Side-chain replacements in a minibinder against Fibrobacter 7,8-dihydroneopterin aldolase

The starting design is a 71-residue minibinder that lays its first and third helices against a mostly helical patch of 7,8-dihydroneopterin aldolase from Fibrobacter. All structures here are computed, and every binding outcome is a prediction from a modeled interface, not a measurement.

Target sequence: MEQGRIRLKDVQFDCIVGILPYERENEQPIILNLTLWLDFAKAAETEDLNESIDYAKLAEELKGFIRLSCFKLVETLVVKTAEYVLEHYPKATAVEVSVAKPKAVPGCLGAEASIKISRD

Starting design: HIPNAKERRAEAAIKELRRIMAAGGKAGDTRKQLLALRARLERAIRENPNNRVLFLTSKIGVEMVEKMLAQ

Backbone model:
């Protein structure tokens, strides 16, 4: 079965993430990237949004989820975000979540964690 | 934009949940406190149907509190 993919590119927002005392009390910018794999066939045939994924709504949900969660580790953030997507979007057969803390490490574009989780 | 009273109530409930989550889920961990917070988030959903950010965040908040209440 061939699968299509949808990407949410460079979703940027401020949140609490990290273990340092400063990080627990101060928001910092993150950059989120999400890839969803799903079968496009039915949506392409019907042009019905219910046969696909509402990516604008998904982006707002993920911002809310991450802002509420105040994760300590970026590893936890990407795992729990991927689990959220698979739980709430059953049409997705796999998801890849990447998060960067662009201001976390002087001298580089930040630290990034990524995970891909499939249903099988 | 200056939030109206409905938006301020939603923001306060969301802020309280964020504080609980930042403390590892322990700061407001009595069942009574969690039930009260769920009710405030449910009210926020009803009062802000056209504010997509507050609406969706409050719905996610209810789900999180319900998971905490389940364990």
């Amino acid at each position: 079965m061939e699968q299509g993919r949808i990407r949410l590119k460079d979703v940027q927002f401020d949140c609490i993430v990290g273990i340092l005392p400063y990080e627990r009390e101060n928001e910092q910018p993150i950059i989120l990237n999400l890839t969803l794999w799903l079968d496009f066939a039915k949506a392409a045939e019907t042009e019905d949004l219910n046969e696909s994924i509402d990516y604008a709504k998904l982006a707002e949900e993920l911002k809310g989820f991450i802002r509420l969660s105040c994760f300590k580790l970026v590893e936890t953030l990407v795992v729990k975000t991927a689990e959220y997507v698979l739980e709430h979007y059953p049409k997705a057969t796999a998801v890849e979540v990447s998060v960067a803390k662009p201001k976390a490490v002087p001298g580089c574009l930040g630290a990034e964690a990524s995970i891909k989780i499939s249903r099988d | 934009h200056i939030p109206n009273a409905k938006e301020r109530r939603a923001e306060a409930a969301i802020k309280e949940l964020r504080r609980i989550m930042a403390a590892g889920g322990k700061a407001g961990d009595t069942r009574k406190q969690l039930l009260a917070l769920r009710a405030r988030l449910e009210r926020a959903i009803r009062e802000n149907p056209n504010n997509r950010v507050l609406f969706l965040t409050s719905k996610i908040g209810v789900e999180m509190v319900e998971k905490m209440l389940a364990q």

Target Leu68 lies at the center, surrounded by binder Leu17, Arg18 and Met21 from helix 1 and Thr57, Ile60 and Met64 from helix 3. Binder Arg18 also forms a salt bridge with target Glu27 and a hydrogen bond to the backbone of target Arg67, while binder Ala22 meets target Arg24 and Cys70. Along helix 3, Leu56 rests on target Lys57 and Glu61, Glu63 hydrogen bonds to target His88, and Lys67 pairs with target Glu87.

The first variant changes binder Leu56 to Tyr and Gly61 to Ile, both in helix 3. It is predicted to bind far less tightly than the starting design. Leu56 had lain against target Lys57 and Glu61, and Gly61 had only grazed target Leu68. The variant cannot be placed reliably, so its contacts are unknown. Added bulk may crowd the helix, but neither replacement can be blamed alone.

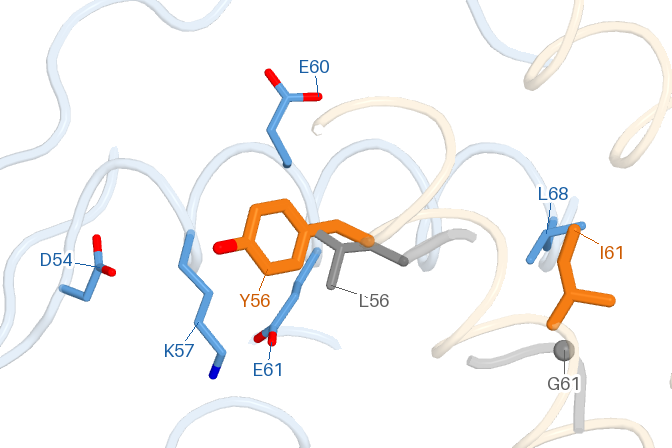
Leu56 to Tyr and Gly61 to Ile, with old side chains gray, new ones orange, and target residues, including Lys57, Glu61 and Leu68, blue. Only one of the repeated predictions is pictured each time, with dashes for its possible hydrogen bonds; the discussion ignores those that don't recur across predictions.

With binder Leu56 changed to Phe alone, predicted affinity is lower than that of the starting design. The ring keeps target Lys57 and Glu61 and adds Glu60, and helix 3 gains contacts elsewhere, but the backbone of binder Ala22 loses its hydrogen bond to target Arg24. An aromatic ring here may shift the binder at the expense of helix 1.

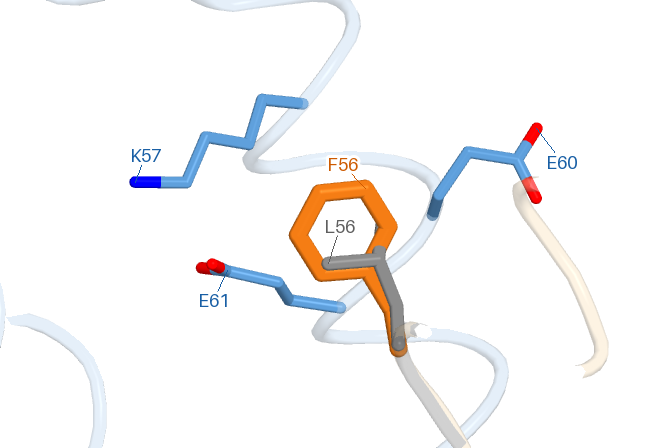
Leu56 to Phe, with target Lys57, Glu60 and Glu61.

Changing binder Ala22 to Met and Ile60 to Val renders the design more potent at binding, by prediction. Met22 gives up the backbone hydrogen bond but lays its side chain against target Ile16, Arg24 and Cys70. Val60 keeps target Glu61, Phe65 and Leu68 and leaves Gly64. Either longer nonpolar reach at 22 or an easier fit at 60 could be responsible, and both replacements are carried forward.

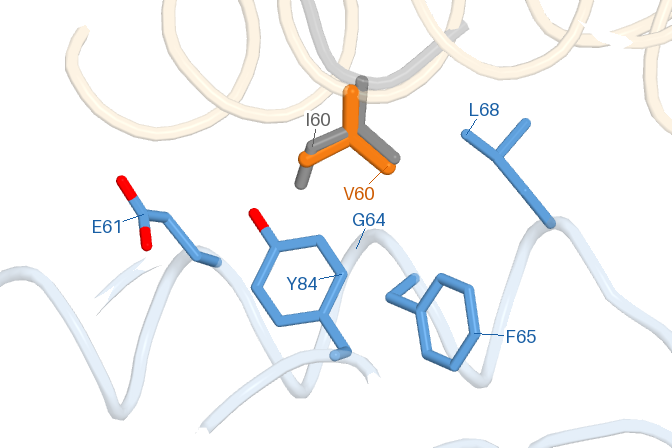
Ile60 to Val, with target Glu61, Gly64, Phe65, Leu68 and Tyr84.

The Val60 to Tyr variant of this binder is predicted to bind far less tightly than the best design so far. Valine had nestled among target Glu61, Phe65 and Leu68. With tyrosine the binder sits differently, and the new side chain lies against target Arg67 and hydrogen bonds to target Glu27. The original niche is probably too small for the ring.

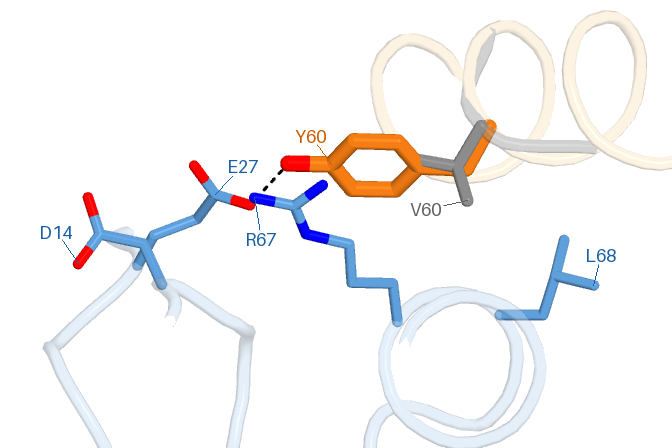
Val60 to Tyr near target Asp14, Glu27, Arg67 and Leu68, with the old binder laid onto the new pose.

For binder Met64 to Gln, computed affinity is far lower than that of the best design so far. In that design methionine covers target Leu68 and Ser69, whereas glutamine only brushes target Gly64 in an altered pose. The side chains are similar in length, which suggests that a polar amide is a poor partner for this largely nonpolar surface.

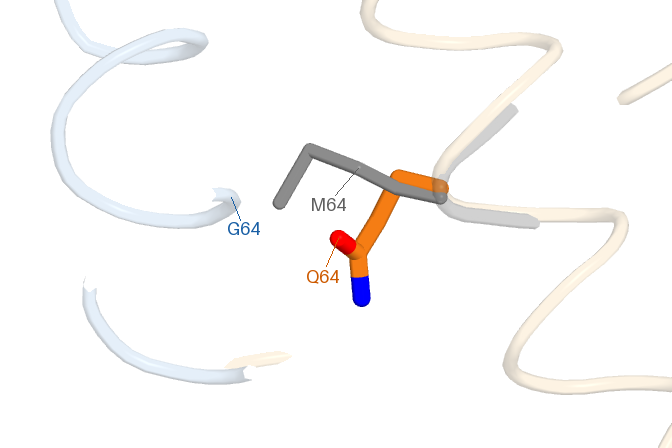
Met64 to Gln near target Gly64, with the old binder laid onto the new pose.

Changing binder Arg18 to Glu and Met64 to Leu makes modeled binding much weaker. The binder moves, and position 18 loses its bonds to target Glu27 and the Arg67 backbone, touching Leu68 and Ser69 instead. Binder Leu64 meets target Gly64 and Leu68. Reversing the charge opposite Glu27 is a plausible cause, though the leucine may contribute.

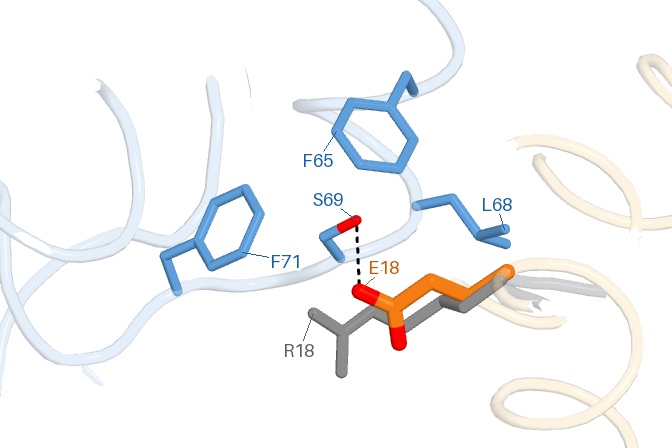
Arg18 to Glu near target Phe65, Leu68, Ser69 and Phe71, with the old binder laid onto the new pose.

The variant with binder Val53 to Thr and Leu56 to Ile is predicted to bind more tightly than the best design so far. Valine had scarcely reached target Glu60, whereas threonine, similar in shape but bearing a hydroxyl, hydrogen bonds to it. Ile56 stays on target Glu60 and Glu61 and leaves Lys57, and binder Val60 slips off Glu61. The new bond is a likely contributor, but its effect is not isolated. Both replacements are kept.

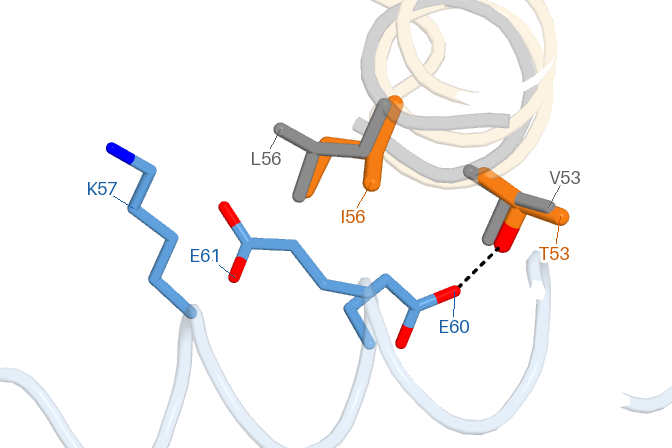
Val53 to Thr and Leu56 to Ile, with target Lys57, Glu60 and Glu61.

With binder Met22 changed to Glu, expected affinity is lower than that of the best design so far. Methionine had touched target Arg24 and Cys70. Glutamate forms a salt bridge with Arg24 but loses Cys70. Charged groups are costly to pull away from water, so the ion pair may not repay the lost nonpolar contact.

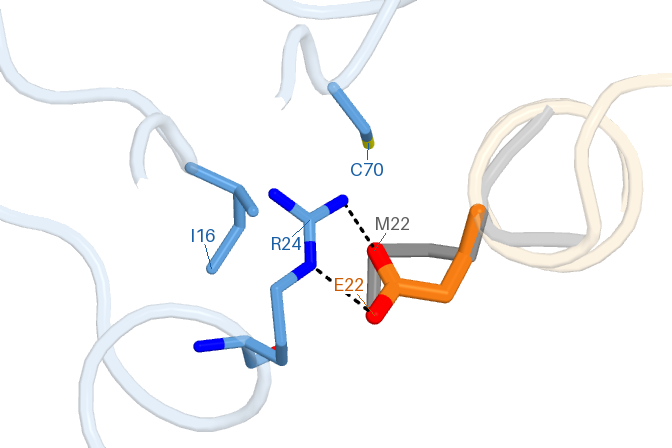
Met22 to Glu, with target Ile16, Arg24 and Cys70.

Changing binder Arg52 to Glu leaves predicted binding about as strong as before. This helix 3 arginine only skims target Ala56, Lys57 and Glu60. Glutamate rests against Glu60, bringing like charges together. Contact and repulsion may cancel, or the position may be too peripheral to matter. Arg52 stays.

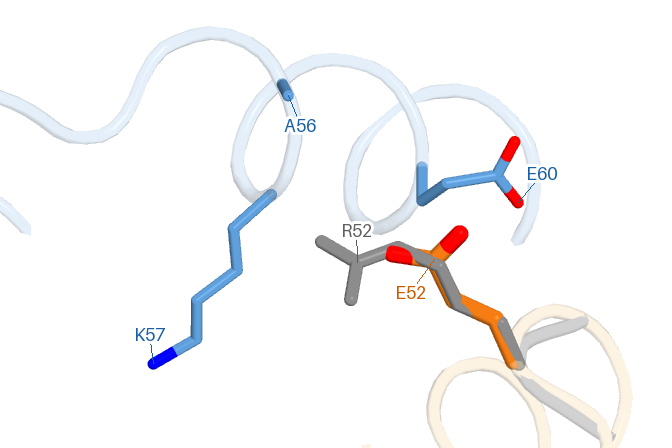
Arg52 to Glu, with target Ala56, Lys57 and Glu60.

The Ile14 to His variant, in binder helix 1, is predicted to bind more tightly than the best design so far. Histidine settles against target Leu68, which isoleucine had hardly reached, and binder Thr57 gains target Gly64. Meanwhile binder Met21 leaves Leu68, and binder Arg18 trades its salt bridge and hydrogen bond for packing along target Arg67. The new packing seems to outweigh these losses, and His14 is carried forward.

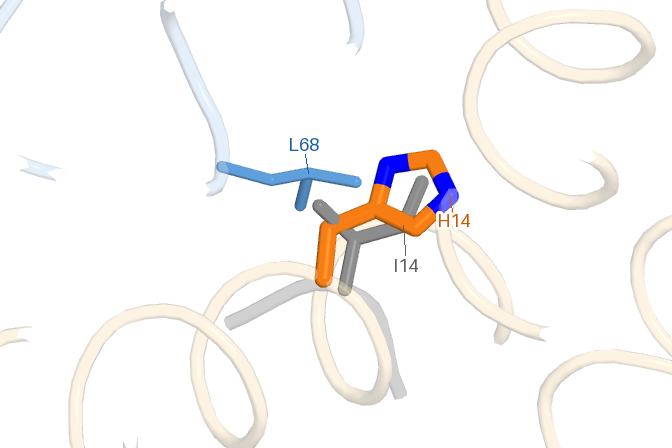
Ile14 to His, with target Leu68.

For binder Arg18 to Val together with Ile56 to Val, computed affinity is far lower than that of the best design so far. Arg18 had spanned target Arg67, Leu68 and Cys70, but valine, in a changed pose, reaches only Leu68. Position 56 leaves target Glu60 and Glu61 and ends up loosely beside Glu27 and Arg67. Shortening a side chain on each helix may remove too much support, though their shares are unknown.

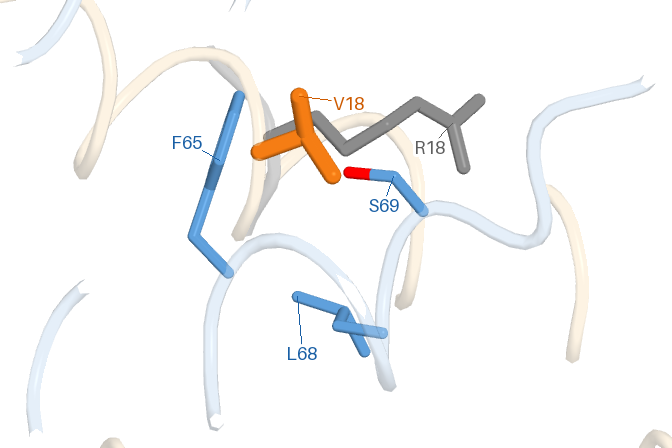
Arg18 to Val near target Phe65, Leu68 and Ser69, with the old binder laid onto the new pose.

Changing binder Arg52 to Lys and Glu63 to Phe makes little difference to predicted binding. Lys52 remains at the fringe. Phe63 lies against target Tyr84, Glu87 and His88, removing a negative charge near Glu87 but also the hydrogen bond to His88. These effects may roughly balance, and neither replacement is kept.

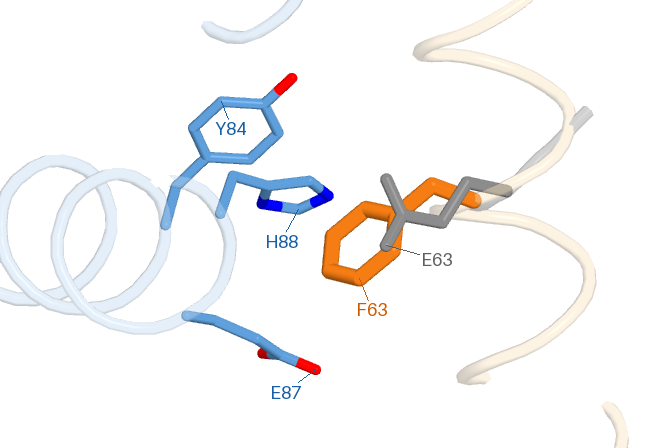
Glu63 to Phe, with target Tyr84, Glu87 and His88.

The Met22 to Val variant of the binder is expected to bind about as tightly as the best design so far. Valine loses target Arg24 but holds Cys70, the reverse of glutamate at this position. That comparison suggests that nonpolar contact with Cys70 matters more than reaching Arg24. Met22 stays.

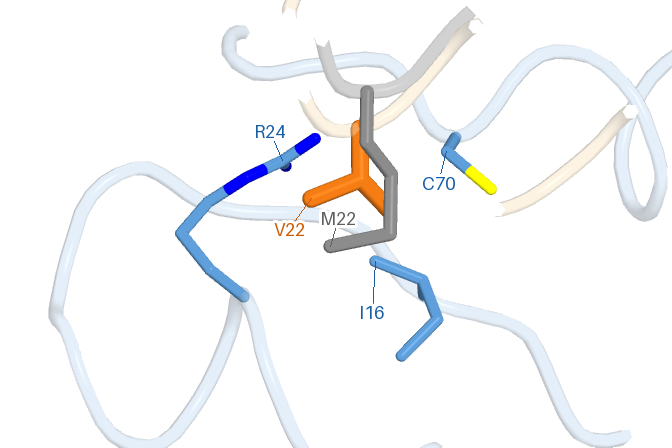
Met22 to Val, with target Ile16, Arg24 and Cys70.

With binder Arg52 changed to His and Glu63 to Pro, predicted affinity is far lower than that of the best design so far. No dependable pose emerges to compare with the old contacts, which are faint for Arg52 and include target His88 for Glu63. Proline lacks the backbone hydrogen that a helix needs and may distort helix 3. It is the likelier cause, since position 52 tolerates other replacements, but it is not tested alone.

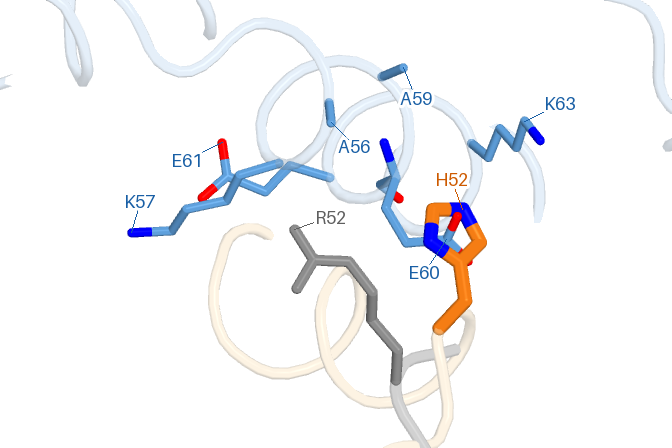
Arg52 to His near target Ala56, Lys57 and Glu60, with the variant laid onto the earlier design's pose.

Changing binder Met22 to Tyr and Val60 to Ile weakens modeled binding. Tyr22 touches target Arg24 but not Cys70. Ile60 adds target Gly64 and Leu68 to the Glu61 and Phe65 that valine contacts in the best design so far, so broader contact is no guarantee of improvement. The loss of Cys70 echoes the Glu22 variant, although the larger residue at 60 may also cost something.

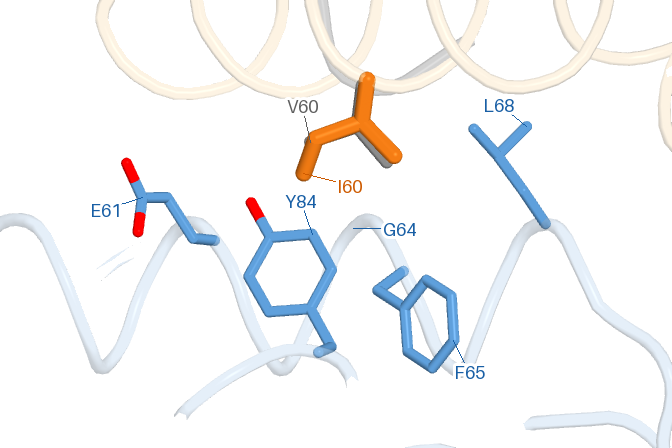
Val60 to Ile, with target Glu61, Gly64, Phe65, Leu68 and Tyr84.

The variant with binder Arg18 to Tyr and Thr57 to Gln is predicted to bind far less tightly than the best design so far. The binder is repositioned, with Tyr18 on target Phe65 in place of Arg67, Leu68 and Cys70. Thr57 had fitted against target Gly64 and Leu68, whereas Gln57 hydrogen bonds to the Leu68 backbone and touches Cys70. Either the rigid ring or the longer amide may be incompatible with the earlier fit.

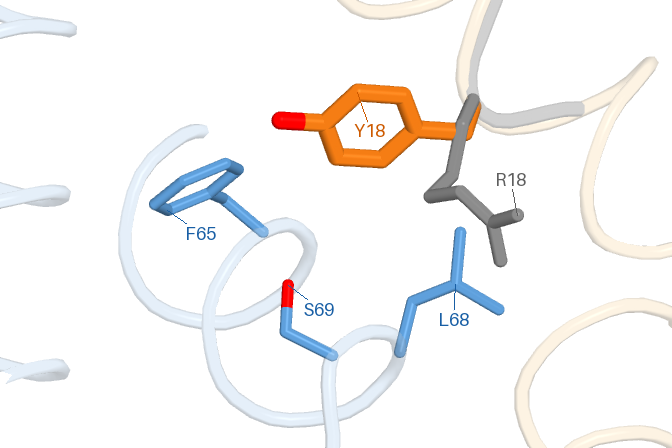
Arg18 to Tyr near target Phe65, Leu68 and Ser69, with the old binder laid onto the new pose.

The best design overall carries Ile14 to His, Ala22 to Met, Val53 to Thr, Leu56 to Ile and Ile60 to Val. It is predicted to bind far better than the starting design, and its interface is modeled with confidence.

Final design: HIPNAKERRAEAAHKELRRIMMAGGKAGDTRKQLLALRARLERAIRENPNNRTLFITSKVGVEMVEKMLAQ

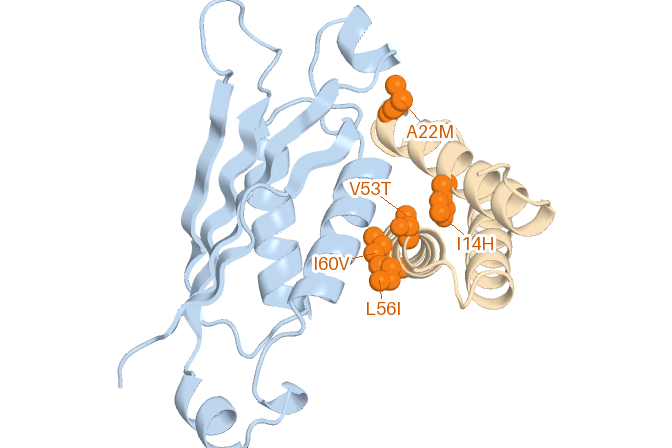
The whole final complex, with the target pale blue, the binder pale orange, and side chains that differ from the start as orange spheres.

Against this target, the predictions favor a binder that encloses target Leu68, here with His14, Leu17, Arg18, Thr57 and Met64. Binder position 64 appears to need a nonpolar side chain. Arginine is the safest choice at 18, perhaps for its reach more than its salt bridge, though it is only ever replaced alongside another residue. Position 22 does well with Met or Val against target Cys70. On helix 3, the favored combination is compact aliphatic Ile56 and Val60 over target Glu60, Glu61 and Phe65, with Thr53 offering a hydroxyl to Glu60. At the edges, binder Lys67 pairs with target Glu87, position 52 is permissive, and 63 accepts Glu or Phe.

The predictions disfavor aromatic rings at binder positions 56 and 60, glutamine at 64, glutamate at 22 and, probably, proline within helix 3. Above all they favor keeping both helices seated, since every variant that shifts or loses the pose fares far worse, even when it makes a new hydrogen bond.